# Tuning a nanobody against a Thermococcus DUF835 protein

The target is a DUF835 domain-containing protein from Thermococcus: MFLKGKIRGGPQKVLDYRVLPTVLRALPDRKVLITRKMPGEVPDSDVVHIWVTRVRHPQAVEPTNLYVIEQRVWDSLSKGARNVILDAFEYLLLENGLERTLRFVGKLRDMTLLSNSNFYVTVSDGVDERVLAMLKRIVE

The starting binder is a 116-residue nanobody: QLQLVESGGGLVQAGGSMRLSCAASGTGDLLLVGWHRQAPGKQRELVAKIVLGNIYYDDSVKGRFTISRDNTKNTVYLQMNSLKVEDTAVYYCAATLWDDVEREYWGQGTQVTVSS

This is the structural model for those sequences.
């Protein structure tokens, strides 16, 4: 358990969005990044980029196409990725509603458990405390 | 504000063992902490790190070195076994805080000398 000023056991799965660039650089193995950020805005790292947007692009997925995101994540895990980072939770929440988004998060978490991989979700200070608690219950 | 103080270095014969300590004091939660080393005339290189509870090692030390921590003492250790002359270097502890990810904190270093 992480407490202020001390190093504790157990990985933290729900992260502040501001740490994303540092986490991407620090985690060694291939990462799957589900994000609103464009390809090329992400630090130089070994990343499979899933860009959540309505823009037409080979790496883009529309925010309501949750099953397409699931398939790309599974494909990447099957090919050796060992870290999945969801940096679009609040956007997906807005676009899909609470129930669908939390079910999607649960599916991603299950995929990473089955592949002995890590799963992280970034959030901002603006996320509702009740939603944050539900998210933590699923992934932590 | 974080201070890192390394200790435990010294002279050891090849094949021997040594444990380094990195005592952390200050405020803030650690995002990552690790050990680096710099041999004379060489660039500083990563040895081992803990990132989000996950441990990683450079290939040159896998199976010989173990990074660990003691939560009650706020201390990170590097246990070095089967030491080789090429492990001779100044060893540094480094860390990054959750609430200041742009800043790296470094200790002053501790000398490890492995004699043949």

The site spans a target loop from Gly5 to Gln12, a helix bearing Val19, Thr22, Val23 and Ala26, the following Leu27 and Pro28, and strand residues including Leu15, Asn83, Asn118 and Tyr120. Numbering is sequential along each chain and follows no antibody scheme.

All structures and outcomes here come from computation, not experiment. Each variant adds mutations to the parent, the best binder design so far.

## L52Y and N54Q

In the binder's CDR2, Leu52 rests against target Leu15, Val23 and Tyr120, while Asn54 hydrogen-bonds to that tyrosine. Would the L52Y/N54Q variant be preferred over the parent?

No, the parent is predicted to bind far better. The variant cannot be placed reliably, and either larger side chain could be responsible.

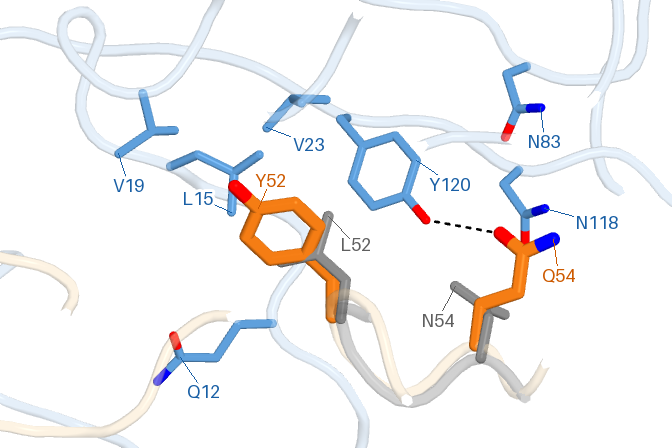
L52Y and N54Q near target Leu15, Val23 and Tyr120, with old side chains gray, new ones orange and target residues blue. Throughout, dashed lines are the polar contacts of just the one model drawn; the discussion ignores those that don't recur across predictions.

## L32Y and L52F

Binder Leu32, in CDR1, grazes target Thr22 and Ala26, while binder Leu52 meets the hydrophobic patch around target Leu15. Would L32Y with L52F hurt the binder's grip?

Yes, predicted binding weakens greatly. No dependable pose emerges, perhaps because the rings need more room than the leucines.

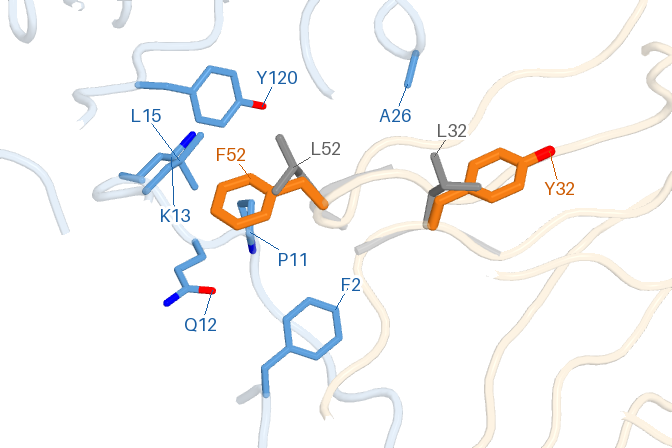
L32Y and L52F overlaid on the parent's pose, near target Leu15, Ala26 and Tyr120.

## K49Y and N54H

The binder's CDR2 hydrogen-bonds through Lys49 to the backbone of target Ala26, and through Asn54 to target Tyr120. Do K49Y and N54H impair binding?

Yes, modelled binding is impaired. The pose is uncertain, so disruption of those bonds is only a possible cause.

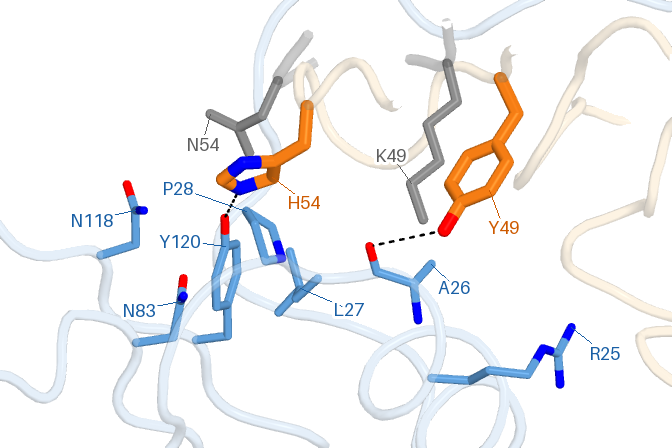
K49Y and N54H near target Ala26, Asn83 and Tyr120.

## N54Q

N54Q alone lengthens the side chain that bonds to target Tyr120 while keeping its amide. Would this variant be favored over the parent?

Yes, it is predicted to bind far better and becomes the parent. Binder Gln54 keeps the bond, adds one to target Asn83, and takes over from binder Tyr56 against target Leu27 and Pro28. The extra reach probably lets the amide bridge its partners. The first variant differs from this one only by L52Y, which implicates that tyrosine in the earlier loss.

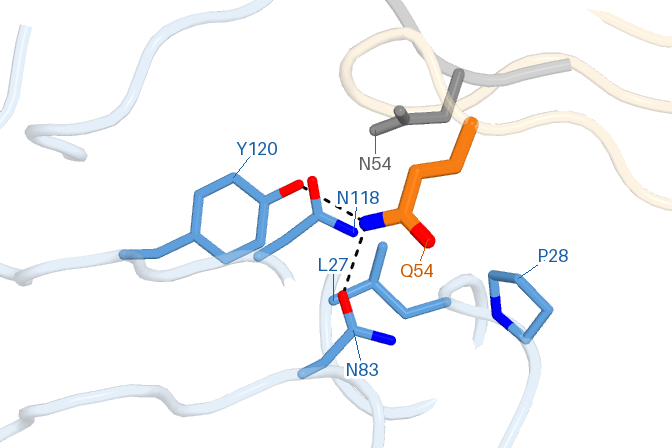
N54Q among target Leu27, Pro28, Asn83 and Tyr120.

## L32V and W98H

Binder Leu32 now lies against target Ala26, and Trp98 in CDR3 covers target Gln12, Leu15 and Val19. Would shrinking both through L32V and W98H loosen the grip?

No, binding is expected to hold steady, and the parent stays. Binder Val32 only skims the helix, while His98 hydrogen-bonds to target Gln12 but leaves Leu15 and Val19. New backbone bonds from binder Gly28 to target Lys6 and Arg8 may offset the lost packing.

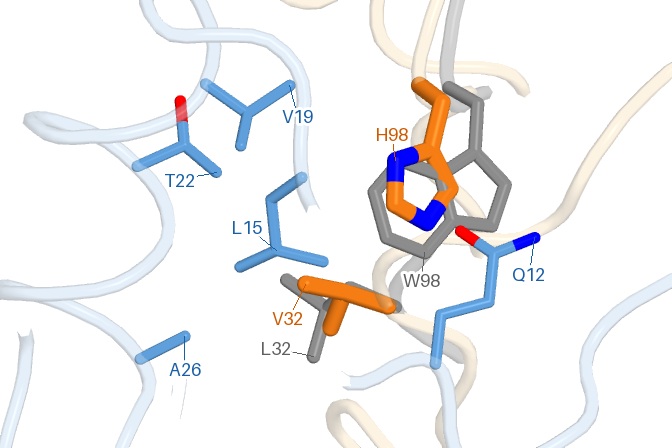
L32V and W98H near target Gln12, Leu15, Val19 and Ala26.

## K49I and L52F

Binder Lys49 both touches and bonds to target Ala26, while binder Leu52 contacts target Leu15, Val23 and Tyr120. Do K49I and L52F impair binding?

Yes, predicted binding falls sharply, and no credible pose remains. Isoleucine cannot supply lysine's hydrogen bond, and phenylalanine may crowd the patch, but their effects cannot be separated.

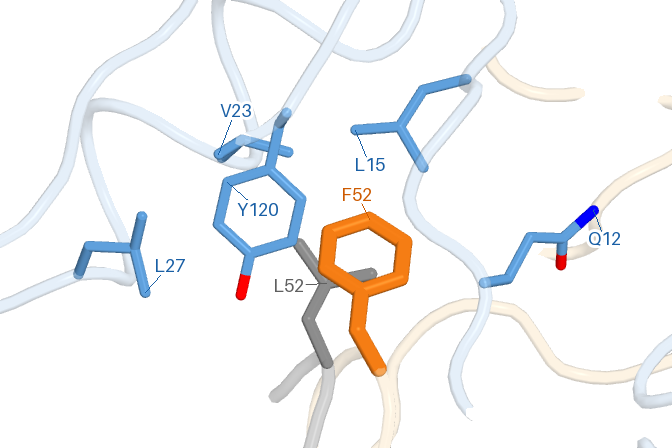
L52F near target Leu15, Val23 and Tyr120.

## L30I

Leu30 in the binder's CDR1 leans on target Ile7. Would the L30I variant be preferred for engaging the target?

No, neither is predicted to bind better, so the parent stays. Binder Ile30 still meets target Ile7, suggesting that this hydrophobic contact accepts either branching pattern.

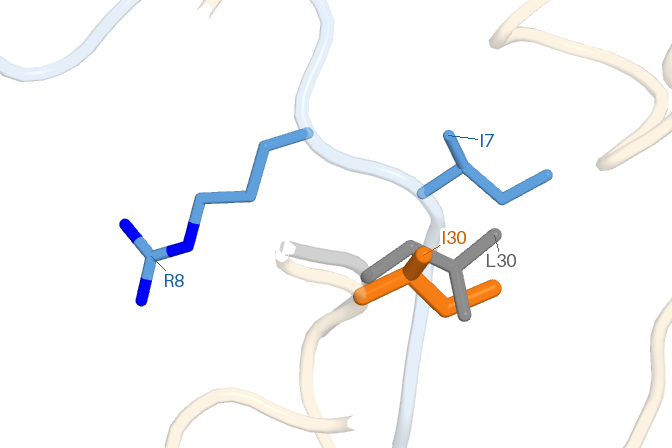
L30I beside target Ile7 and Arg8.

## K49M and Q54K

Binder Lys49 bonds to the backbone of target Ala26, and binder Gln54 to target Asn83 and Tyr120. Would K49M with Q54K hurt the grip?

Yes, computed binding is much weaker, with no trustworthy pose. Methionine cannot replace lysine as a hydrogen-bond donor, and lysine cannot accept bonds as glutamine does, so both polar attachments may suffer.

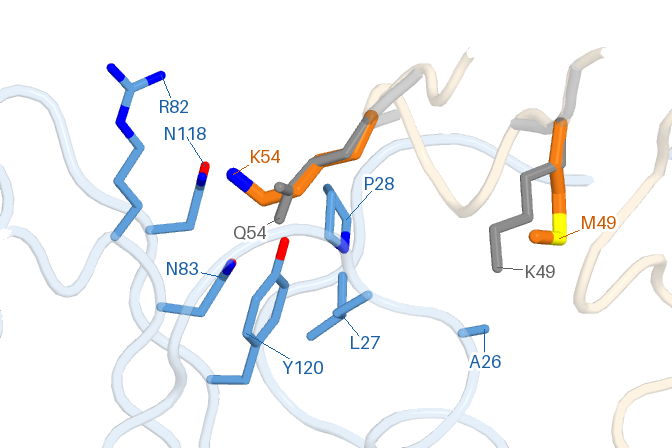
K49M and Q54K overlaid on the parent's pose, near target Ala26, Asn83 and Tyr120.

## L32I and W98Y

Binder Leu32 touches target Ala26, and binder Trp98 spans target Gln12, Leu15 and Val19. Do L32I and W98Y impair binding?

No, they improve predicted binding, and both carry forward. The new residues keep the same partners, while binder Gln54 gains a bond to target Asn118 and binder Tyr56 regains target Pro28. The pair may let CDR2 settle more closely, though neither mutation can be credited alone.

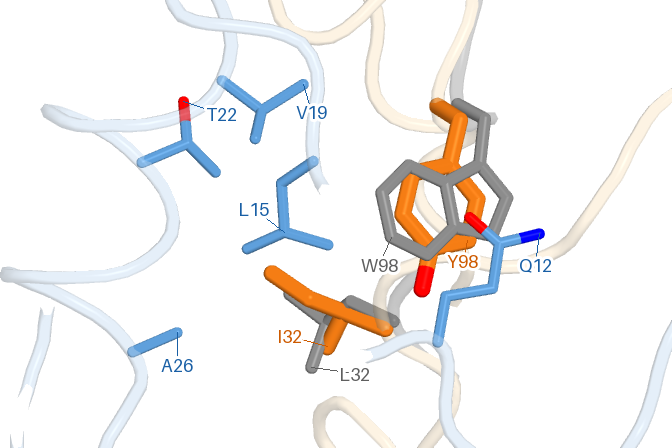
L32I and W98Y near target Gln12, Leu15, Val19 and Ala26.

## D29Q

Asp29 in the binder's CDR1 forms a salt bridge with target Arg8. Would the D29Q variant be preferred over the parent?

No, the two are predicted to bind about equally, and the parent is retained. Binder Gln29 loses the bridge and touches target Gln12 instead. The charge pair may contribute little, or the new contact may compensate.

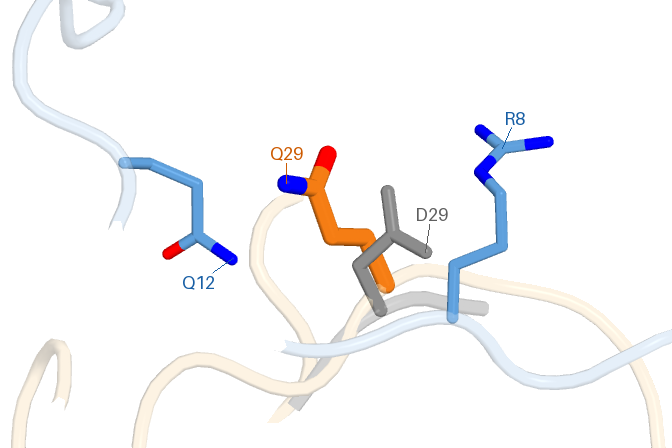
D29Q with target Arg8 and Gln12.

## Q54M

Binder Gln54 now hydrogen-bonds to target Asn83, Asn118 and Tyr120. Would Q54M weaken the binder's hold?

Yes, the predicted loss is large. Binder Met54 merely brushes target Asn118 and Tyr120. Methionine has similar length but no amide, so this polar cluster appears to need hydrogen bonding as well as reach.

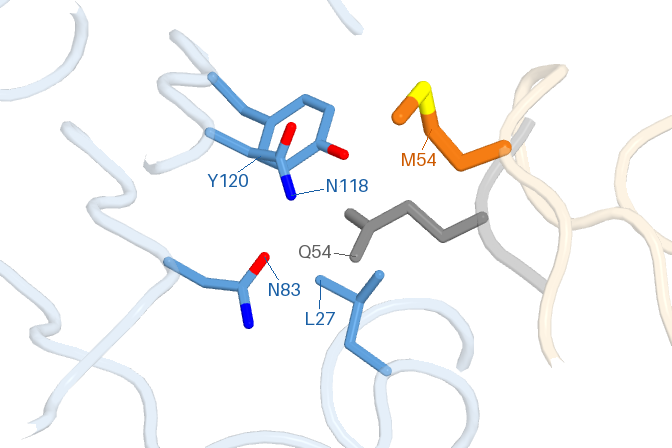
Q54M near target Asn83, Asn118 and Tyr120.

## L52Y and Y56L

Binder Leu52 sits against target Leu15, Val23 and Tyr120, and Tyr56 in CDR2 against target Pro28. Do L52Y and Y56L impair binding?

Yes, modelled binding is severely impaired. Binder Leu56 keeps its proline contact, but Tyr52 leaves target Val23 and bonds to target Arg8 and the Val14 backbone. The pose shifts, and binder Ile32 loses target Ala26. The new bonds apparently cannot repay a poorer overall fit.

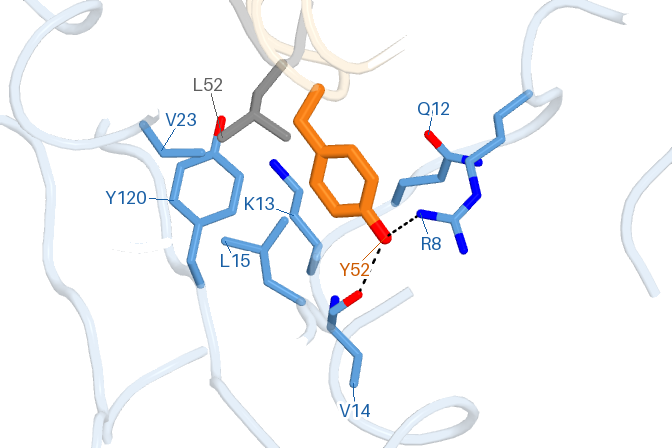
L52Y among target Arg8, Val14, Leu15, Val23 and Tyr120.

## L31S and Y98K

Leu31 in the binder's CDR1 meets target Thr22 and Val23, while binder Tyr98 covers target Gln12, Leu15 and Val19. Would the L31S/Y98K variant be favored?

No, the parent is expected to bind far better. The variant finds no convincing placement, plausibly because small, polar serine and charged lysine cover this largely hydrophobic surface poorly.

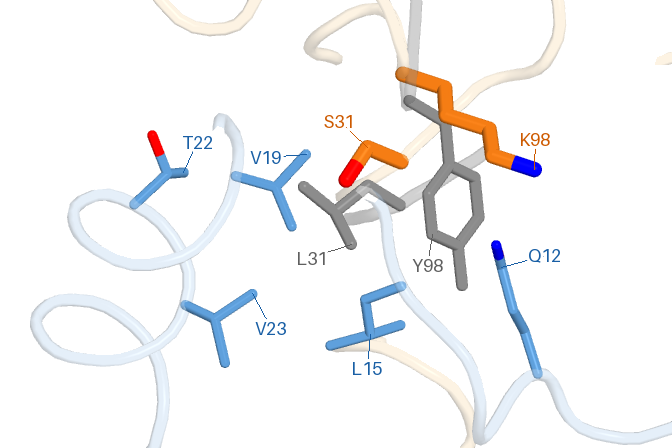
L31S and Y98K near target Leu15, Val19, Thr22 and Val23.

## Y56Q

Binder Tyr56 rests on target Pro28. Would Y56Q hurt the grip?

No, predicted binding holds steady, and the parent stays. Binder Gln56 only grazes target Ala26 and Pro28, while binder Leu31 picks up target Val19. The tyrosine therefore seems dispensable.

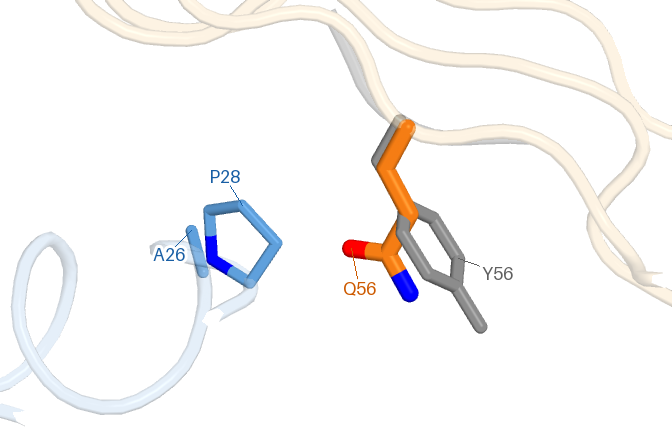
Y56Q beside target Ala26 and Pro28.

## L30I and Y56F

Binder Leu30 contacts target Ile7, and binder Tyr56 contacts target Pro28. Do L30I and Y56F together impair binding?

No, computed binding improves, making this the parent. Binder Ile30 keeps its contact and adds a backbone bond to target Arg8, while binder Phe56 touches both target Leu27 and Pro28. Dropping the hydroxyl may suit those nonpolar partners. L30I alone is neutral in an earlier parent, so the gain could reflect Y56F or the combination.

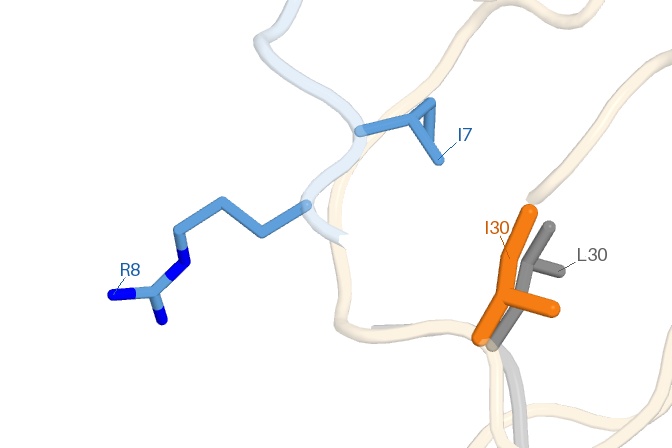
L30I next to target Ile7 and Arg8.

## Q54N and V101A

Binder Gln54 bonds to target Asn83, Asn118 and Tyr120, while Val101 in CDR3 touches target Val19 and Thr22. Would the Q54N/V101A variant be preferred?

No, the parent is predicted to bind far better. Binder Asn54 keeps the other bonds but misses target Asn83. Binder Ala101 loses target Val19, though its backbone bonds to target Thr22. Lost reach at position 54 fits the earlier N54Q result, but either mutation may contribute.

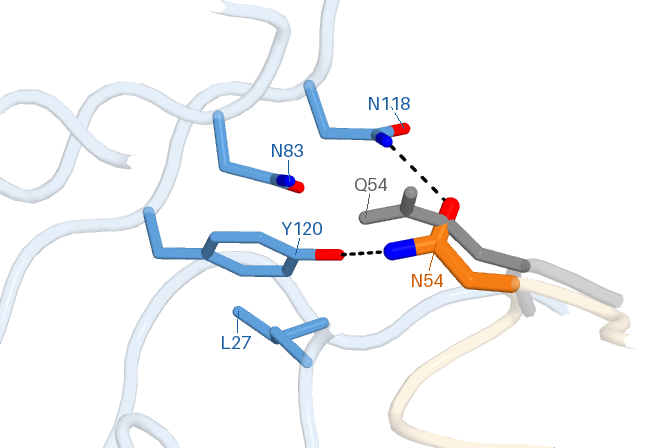
Q54N near target Asn83, Asn118 and Tyr120.

## What this target wants from a binder

The best design carries L30I, L32I, N54Q, Y56F and W98Y, and is predicted to bind far better than the start, with a confidently modelled interface.

Its sequence is: QLQLVESGGGLVQAGGSMRLSCAASGTGDILIVGWHRQAPGKQRELVAKIVLGQIFYDDSVKGRFTISRDNTKNTVYLQMNSLKVEDTAVYYCAATLYDDVEREYWGQGTQVTVSS

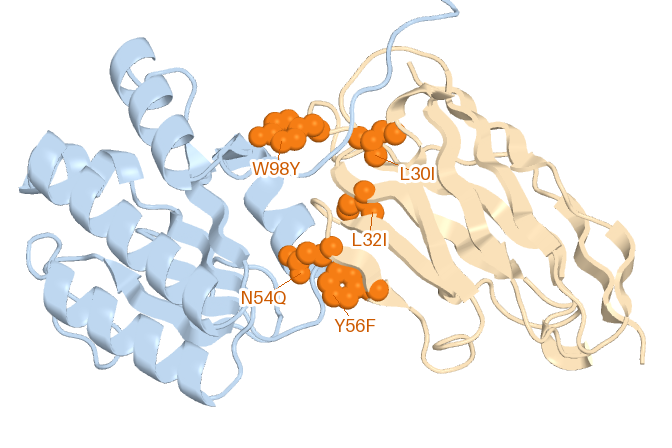
The final complex, with the target pale blue, the binder pale orange and side chains that differ from the start as orange spheres.

The predictions most clearly favor glutamine at binder position 54, where its amide reaches target Asn83, Asn118 and Tyr120. Nearby, they favor leucine at 52 against target Leu15, Val23 and Tyr120. Keeping binder Lys49 for its bond to the target Ala26 backbone also looks prudent, although its replacements all come paired with other mutations.

Around this core, the favored binder offers mostly hydrophobic surfaces: Ile30 on target Ile7, Leu31, Ile32 and Val101 along the target helix, Phe56 on target Leu27 and Pro28, and Tyr98 over target Leu15 and Val19. Binder positions 29 and 56 tolerate glutamine.

The predictions argue against aromatic rings at 52, a shorter or amide-free side chain at 54, and pairing serine at 31 with lysine at 98.